Target, UPF0179 protein Maeo_1037 from Methanococcus aeolicus: MDKRITLIGSKIAKTGNEFIYCGVLEECSECRFKKICHDGLIVGKRYRIVSVRSAKHPCIAYGDGVKVIEVEPSNNFTILIESKKALEGLTLSHSDIQCNNILCKYYNLCHSEGMPEKYKIMELHEKIKCPKGNSLIKATVSTIN

Starting antibody Fv, with heavy and light chains each numbered sequentially: VH: QVQLQESGPGLVKPSQTLSLTCTVSGYSISSGYNWHWIRQHPGKGLEWIGSIFYEGDTNYNPSLKSLVTISADTSKNQFSLKLSSVTAADTAVYYCARDWEGNTAYYMDVWGQGTTVTVSS VL: DIQMTQSPSSVSASVGDRVTITCKASQGIRTWVAWYQQKPGKAPEPLIYEASTLQSGVPSRFSGSGSGTDFTLTISSLQPEDFATYYCQQARSFPPTFGQGTKLEIK

Co-folded model of the target and the binder:
């Protein structure tokens, strides 16, 4: 069974959204939802939200509460890579884009946490307008060993 | 002005390793670009063999993958091709090339003169 | 691999003629194609990138167009120095691949 039930902050609980499970927070140690939130999820693994239930529940970690979601493992990521290096089907070593603009709307695509050392380009999408002038392209990539 | 020059033996016997060197002048190979090997078979078109990025990452044509090694010697400003277990089908003119400075590492801008390699017993 | 198919295989034309060479990709490659000119005994030289962008120093009589799978190289008024073989090359999918070439003979 690939699908799991968990809870996530209500503002990010949307079908199609993805997240990396980071483990049990200290605040969760006494939470009555701890088992449902955390059982069966693997720390560092990426999950995709496949359904969202509408009811909100209180959560100490999320001020606007949480919603029950169904998730499945995700083996593909969307990131930004240097356009110059990009060919579909190519395997690249992961390297961070040299940019410290944490206010950039693309920051998380340029500095994706949990990326493996190497990845394969599955599909190239549109080039983006980088505020710093870097030549970047959005890509769907998959993990390799 | 950047210049690339291929060197190596013009005749190689079957089953041996073909070894070619590209000497680069006017630019340090560790400072930028993707450095390519491309060959042209008699009476046929061009075939991309592989490349090495300035950081050291290598990529090889899947049709040649276990037979090809590309390496760089930054102290001599050279990058090299080794192709193992050659056959007559490896007879070709071999070019080294540098990518275009623009946004694409797979368009060729500067080419060497080419060196003919014949595989014959 | 993406196959690039050029036509015609050869063409004979006079100085001043308009010449068109085509290149067809086996899959969509957007505009990610380059054109090269190769004179006898010489290495290929770049003419056009990204389907239509002229390399610096290339005469304006050369032009490129197309998107998706069908691309053209046009020489609007053929000159004696244009005698060469012309290649297209895709840069969308690994590995990069070339067309088989079109030989242009001046007569």
């Amino acid at each position: 069974m690939d699908k799991r039930i968990t809870l996530i902050g209500s503002k990010i609980a949307k079908t199609g959204n993805e997240f990396i499970y980071c483990g049990v927070l200290e605040e969760c140690s006494e939470c009555r939802f701890k088992k449902i939130c955390h059982d069966g999820l693997i720390v560092g693994k990426r999950y995709r939200i496949v359904s969202v239930r509408s009811a909100k529940h209180p959560c100490i970690a999320y001020g606007d509460g949480v919603k029950v979601i169904e998730v499945e493992p995700s083996n593909n990521f969307t990131i930004l890579i240097e356009s110059k290096k990009a060919l579909e089907g190519l395997t690249l070593s992961h390297s961070d884009i040299q940019c410290n603009n944490i206010l950039c709307k693309y920051y998380n695509l340029c500095h994706s946490e949990g990326m493996p050392e190497k990845y394969k380009i599955m599909e190239l999408h549109e080039k983006i307008k980088c505020p710093k002038g870097n030549s970047l392209i959005k890509a769907t990539v998959s993990t390799i060993n | 002005q950047v210049q690339l020059q291929e060197s190596g033996p013009g005749l190689v016997k079957p089953s041996q390793t073909l070894s070619l060197t590209c000497t680069v002048s006017g630019y340090s190979i560790s400072s930028g670009y993707n450095w390519h090997w491309i060959r042209q078979h008699p009476g046929k078109g061009l075939e991309w063999i592989g490349s090495i990025f300035y950081e050291g990452d290598t990529n090889y044509n899947p049709s040649l993958k276990s037979l090809v090694t590309i390496s760089a010697d930054t102290s001599k400003n050279q990058f090299s091709l080794k192709l193992s277990s050659v056959t007559a089908a490896d007879t070709a003119v071999y070019y080294c090339a540098r990518d275009w400075e623009g946004n694409t590492a797979y368009y060729m801008d500067v080419w060497g003169q080419g060196t003919t390699v014949t595989v014959s017993s | 691999d993406i196959q690039m198919t050029q036509s015609p295989s050869s063409v004979s034309a006079s100085v001043g003629d308009r010449v068109t060479i085509t290149c067809k990709a086996s899959q969509g490659i957007r505009t990610w194609v380059a054109w090269y000119q190769q004179k006898p005994g010489k290495a290929p030289e770049p003419l056009i990138y990204e389907a239509s962008t002229l390399q610096s120093g290339v005469p304006s009589r050369f032009s490129g167009s197309g998107s998706g799978t069908d691309f053209t190289l046009t020489i609007s008024s053929l000159q004696p120095e244009d005698f060469a073989t012309y290649y297209c090359q895709q840069a969308r999918s690994f590995p990069p691949t070339f067309g088989q070439g079109t030989k242009l003979e001046i007569k």

All structures and changes in binding below were predicted by computation, not measured.

## Step 1: heavy 57 and 106

According to the structural model, heavy D57→Q + Y106→T greatly decreased binding relative to the starting design, which remained the template. Heavy Y106 had packed against target L87 and L90, whereas heavy D57 only grazed target S93. The variant could not be placed reliably. Loss of the aromatic ring over two leucines was a plausible cause, although neither replacement was tested alone.

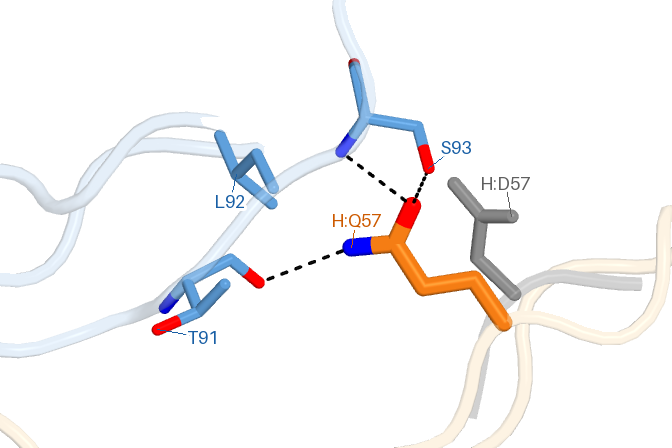
Heavy D57→Q near target T91, L92 and S93, with the old side chain gray, the new one orange and target residues blue. These views use one predicted model apiece and draw its polar contacts as dashes; the text goes by what most predictions agree on, which may be fewer bonds.

## Step 2: heavy 99 and 103

With heavy D99→E + N103→E, the binder was expected to bind far less tightly. In the template, heavy N103 hydrogen-bonded to target S135 and heavy D99 lightly touched target K84. No dependable pose emerged, perhaps because the longer side chains fitted CDR-H3 poorly, and both replacements were dropped.

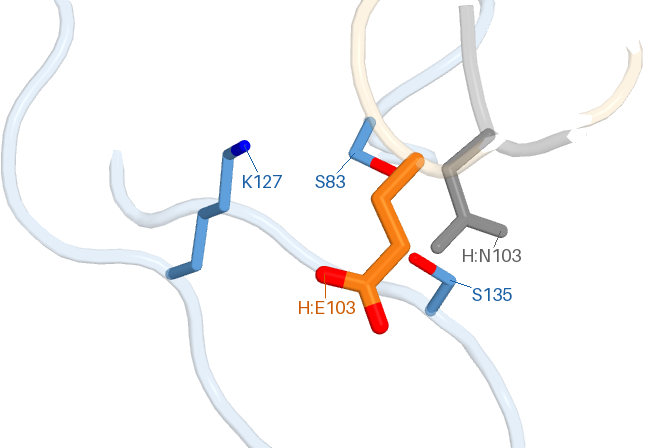
Heavy N103→E near target S83, K127 and S135.

## Step 3: heavy 103 and light 96

Heavy N103→S + light P96→M was a large predicted loss for binding and was not kept. The variant's position on the target was uncertain. Serine may have been too short to reach target S135, or CDR-L3 may have needed the rigid proline that rested against target L87.

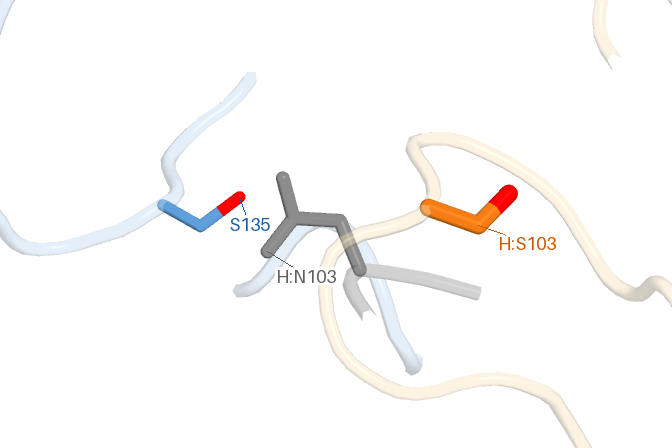
Heavy N103→S beside target S135.

## Step 4: heavy 34 and 103

In the structural model, heavy N34→Y + N103→D increased binding, and the pair entered the template. Heavy N34 had made no consistent contact, but the tyrosine hydrogen-bonded to the backbone of target K85 and packed against target K85, L90 and L92. Heavy D103 preserved the bond to target S135. Nearby, heavy Y33 engaged target E82, K84 and K85, while heavy E55 lost both a salt bridge to target K85 and a like-charge approach to target E82. The added aromatic packing offered an explanation, but the two contributions could not be separated.

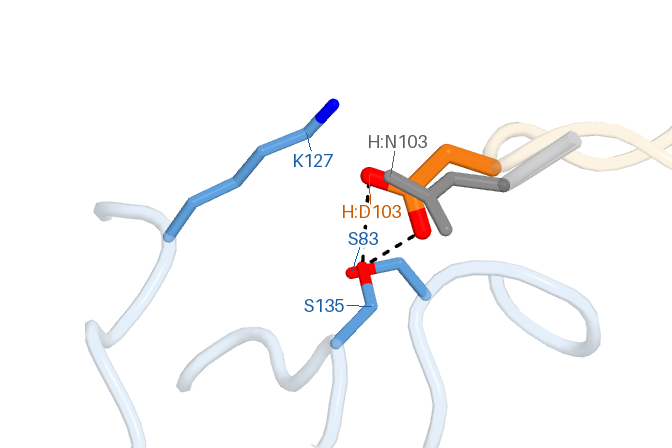
Heavy N103→D near target S83, K127 and S135.

## Step 5: heavy 103 and 105

With heavy D103→T + A105→Q, the binder was expected to bind less tightly, so the template stood. Threonine touched target S135 without the aspartate's hydrogen bond. Glutamine exchanged alanine's packing against target K85 for target K84, and bonded to target K127 and the A86 backbone. Heavy Y54 also gained contacts, but heavy Y33 lost target K85, and heavy Y34 and D57 lost target L92. The new bonds apparently did not offset these losses.

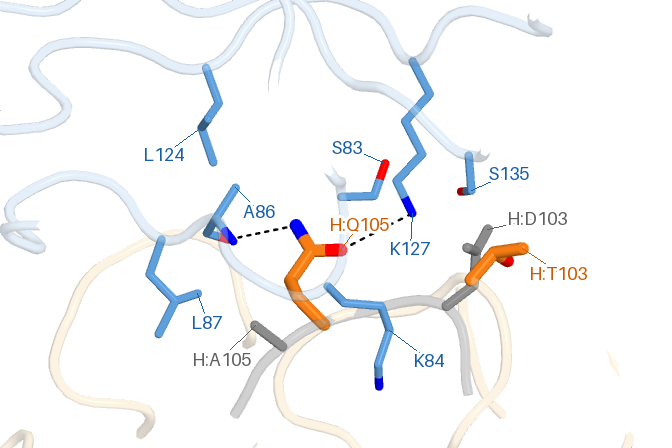
Heavy D103→T + A105→Q near target K84, A86, K127 and S135.

## Step 6: heavy 103 and 104

Heavy D103→Y + T104→W amounted to a large loss in computed binding and was discarded. Heavy D103 had bonded to target S135, while heavy T104 brushed target S83, K84 and K127. Two bulky rings may have crowded this site, though there was no reliable pose to show it.

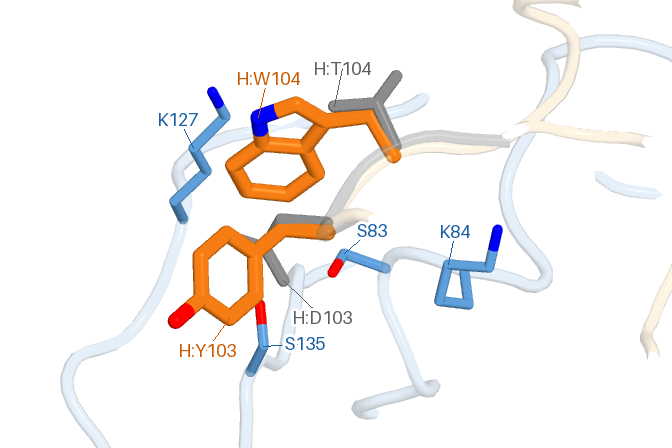
Heavy D103→Y + T104→W near target S83, K84, K127 and S135.

## Step 7: heavy 57 and 103

According to the model, heavy D57→H + D103→N sharply decreased binding, and the template was unchanged. Heavy D57 had packed against target L92 and S93, bonding to the serine's side chain and backbone, and heavy D103 had bonded to target S135. The variant had no well-defined pose. Disrupting these bonds, or removing two negative charges near a lysine-rich surface, may have been responsible.

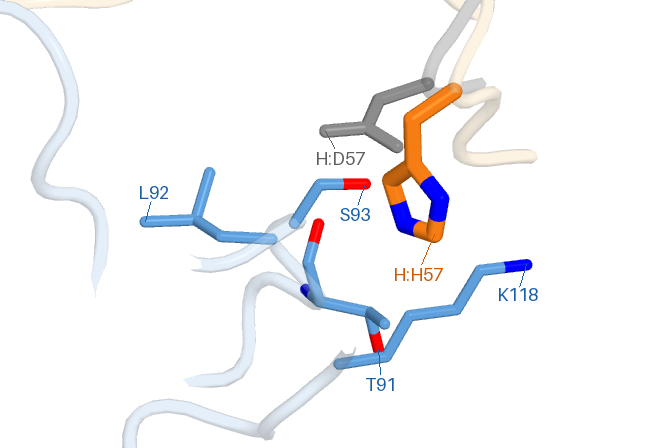
Heavy D57→H near target T91, L92, S93 and K118.

## Step 8: heavy 34 and 105

With heavy Y34→H + A105→S, much weaker binding was expected, and neither replacement was retained. Both original residues had packed against target K85, with the tyrosine also reaching target L90 and L92. The new contacts could not be established, but a smaller ring and a polar serine presumably suited these nonpolar surfaces less well.

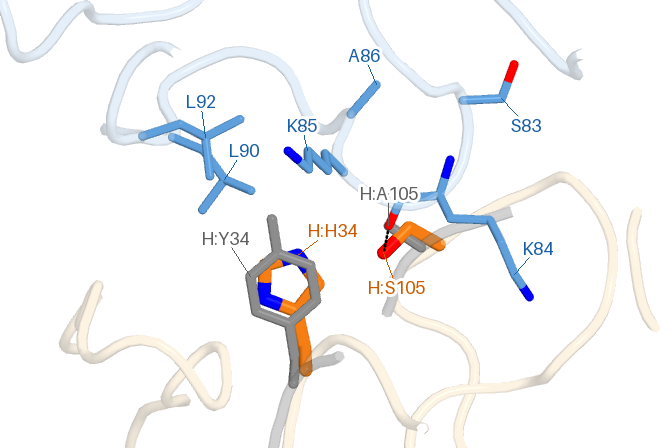
Heavy Y34→H + A105→S near target K84, K85, L90 and L92.

## Step 9: heavy 33 and 103

Heavy Y33→L + D103→N represented a large predicted loss and was set aside. No trustworthy pose was obtained. Heavy Y33 had lain against target K84 and K85 and made a hydrogen bond to target E82 that a leucine side chain could not supply. Asparagine at heavy 103 had bonded to target S135 in the starting design, so its share of the loss was unclear.

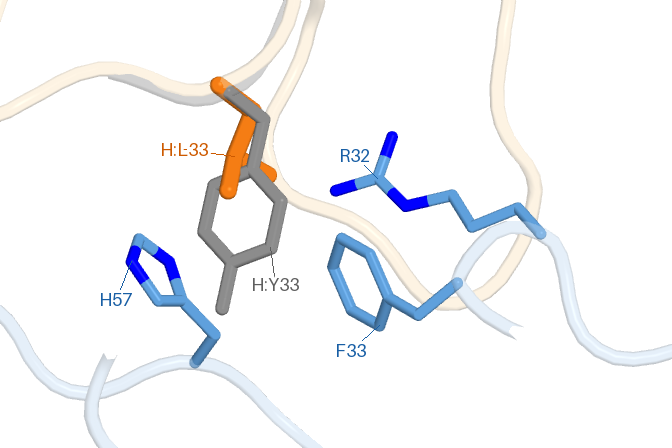
Heavy Y33→L, with the old binder laid onto the new pose and target R32, F33 and H57 drawn.

## Step 10: heavy 59 and 105

The structural model indicated that heavy N59→Y + A105→P increased binding, and both were carried forward. Tyrosine kept the asparagine's packing against target L90 and its bond to the target T91 backbone. Proline lay against target K84 and A86, where alanine had met target K85. The heavy D103 backbone gained a bond to target S83, although packing against target L92 and a bond to the target S93 backbone were lost. Proline may have stiffened CDR-H3, and tyrosine may have covered the leucine better, but neither effect was isolated.

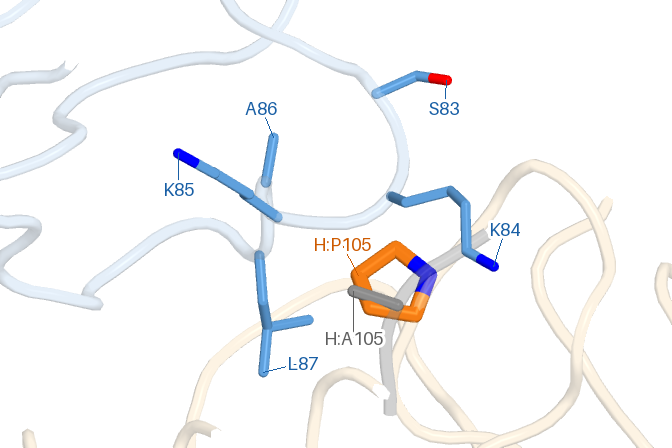
Heavy A105→P beside target S83 through L87.

## Step 11: light 32

With light W32→E, the binder was expected to bind less tightly, though with some doubt, and tryptophan was kept. Its ring had packed against target L124 and I137, whereas glutamate found no stable partner. Heavy D99, W100 and D103 gained interactions with target K84, which seemingly did not make up for uncovering this hydrophobic patch.

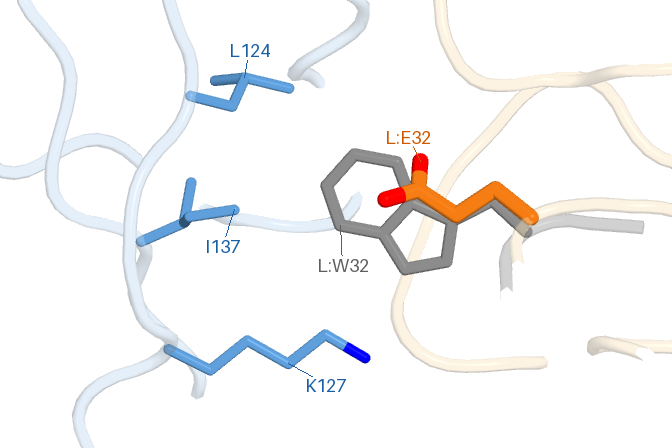
Light W32→E near target L124, K127 and I137.

## Step 12: heavy 105

Heavy P105→Y was a large loss for modelled binding and was not adopted. Proline had fitted against target K84 and A86, while the tyrosine variant could not be positioned with confidence. This single replacement suggested that the site lacked room for a large ring or benefited from proline's constrained backbone.

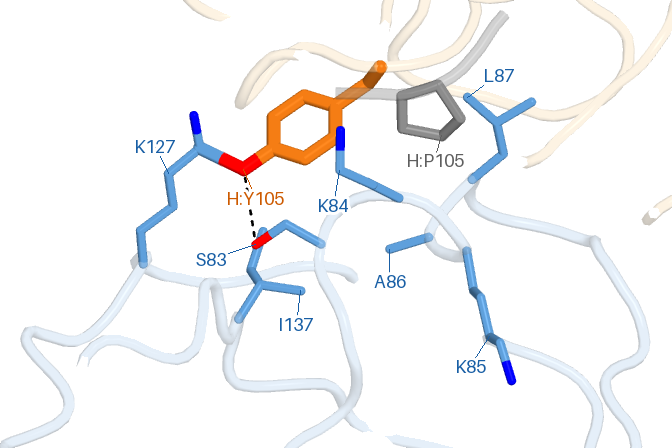
Heavy P105→Y near target S83 through L87, K127 and I137.

## Step 13: heavy 104

According to the structural model, heavy T104→H slightly increased binding, and it joined the template. Threonine had hydrogen-bonded to target K127, whereas histidine only skimmed target S83. Heavy P105 gained packing against target L87, and heavy D103 lost its backbone bond to target S83. These contacts did not clearly explain the small gain.

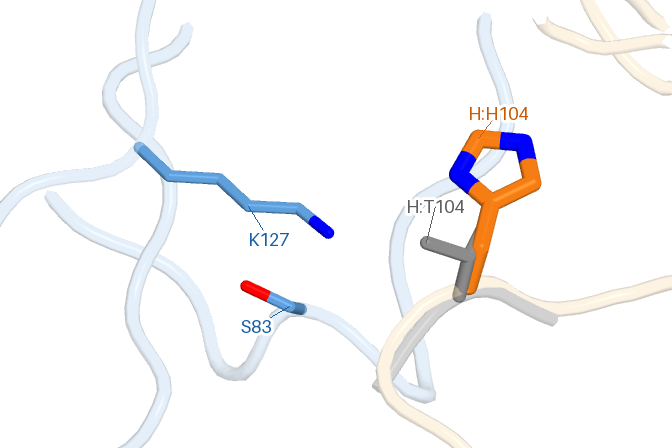
Heavy T104→H near target S83 and K127.

## Step 14: heavy 33 and light 30

With heavy Y33→D + light R30→F, the binder was expected to bind far less tightly, and the template was retained. Aspartate formed a salt bridge with target K84 but gave up the tyrosine's packing and its bond to target E82. Phenylalanine scarcely reached target L124, whereas arginine had bonded to the backbone of target L124 and H125. Light W32 and R92 gained contacts as heavy Y34, F53 and D57 lost some. The new charge pair was apparently insufficient compensation.

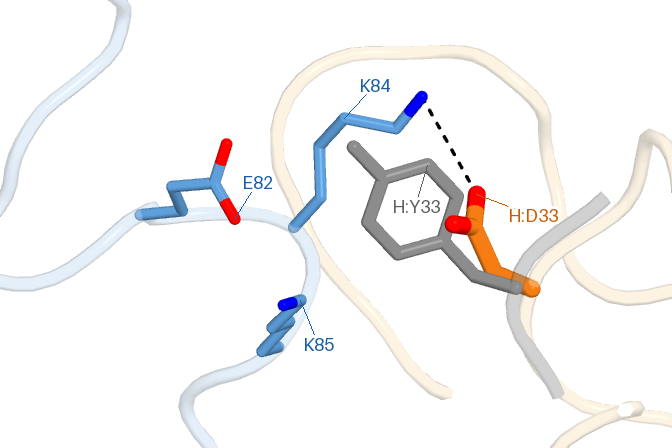
Heavy Y33→D near target E82, K84 and K85.

## Final design and favored features

The best design was the template from step 13, carrying heavy N34→Y + N59→Y + N103→D + T104→H + A105→P. It was predicted to bind far better than the starting design, with moderate confidence in the modelled interface.

Final sequence: VH: QVQLQESGPGLVKPSQTLSLTCTVSGYSISSGYYWHWIRQHPGKGLEWIGSIFYEGDTYYNPSLKSLVTISADTSKNQFSLKLSSVTAADTAVYYCARDWEGDHPYYMDVWGQGTTVTVSS VL: DIQMTQSPSSVSASVGDRVTITCKASQGIRTWVAWYQQKPGKAPEPLIYEASTLQSGVPSRFSGSGSGTDFTLTISSLQPEDFATYYCQQARSFPPTFGQGTKLEIK

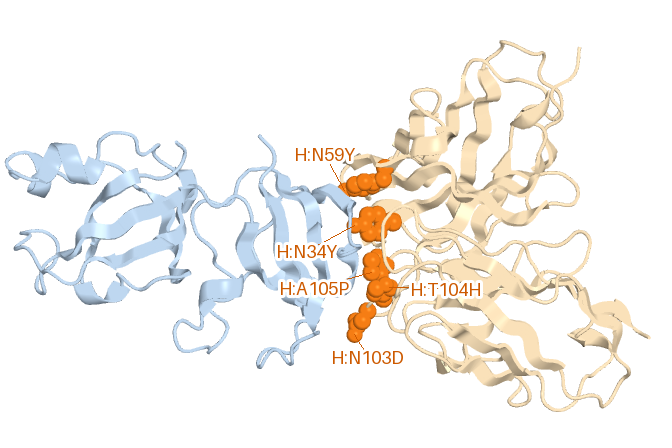
The final complex, with the target pale blue, the binder pale orange and side chains differing from the start as orange spheres.

The predictions favored aromatic cover along target E82 to T91. Tyrosines at heavy 33, 34 and 59 combined packing with hydrogen bonds, heavy F53 met target K85, and heavy Y106 and light F94 covered target L87 and L90. Light W32 covered target L124 separately. Around these rings, the favored design had aspartates at heavy 57 and 103 for target S93 and S135, and arginines at light 30 and 92 for the target L124–H125 backbone and target E88. Compact proline suited heavy 105, with a slight preference for histidine at heavy 104.

The predictions disfavored a bulky ring at heavy 105 and probably an acid at light 32. On the weaker evidence of paired replacements, they also argued against shrinking the interface tyrosines or exchanging the two serine-binding aspartates.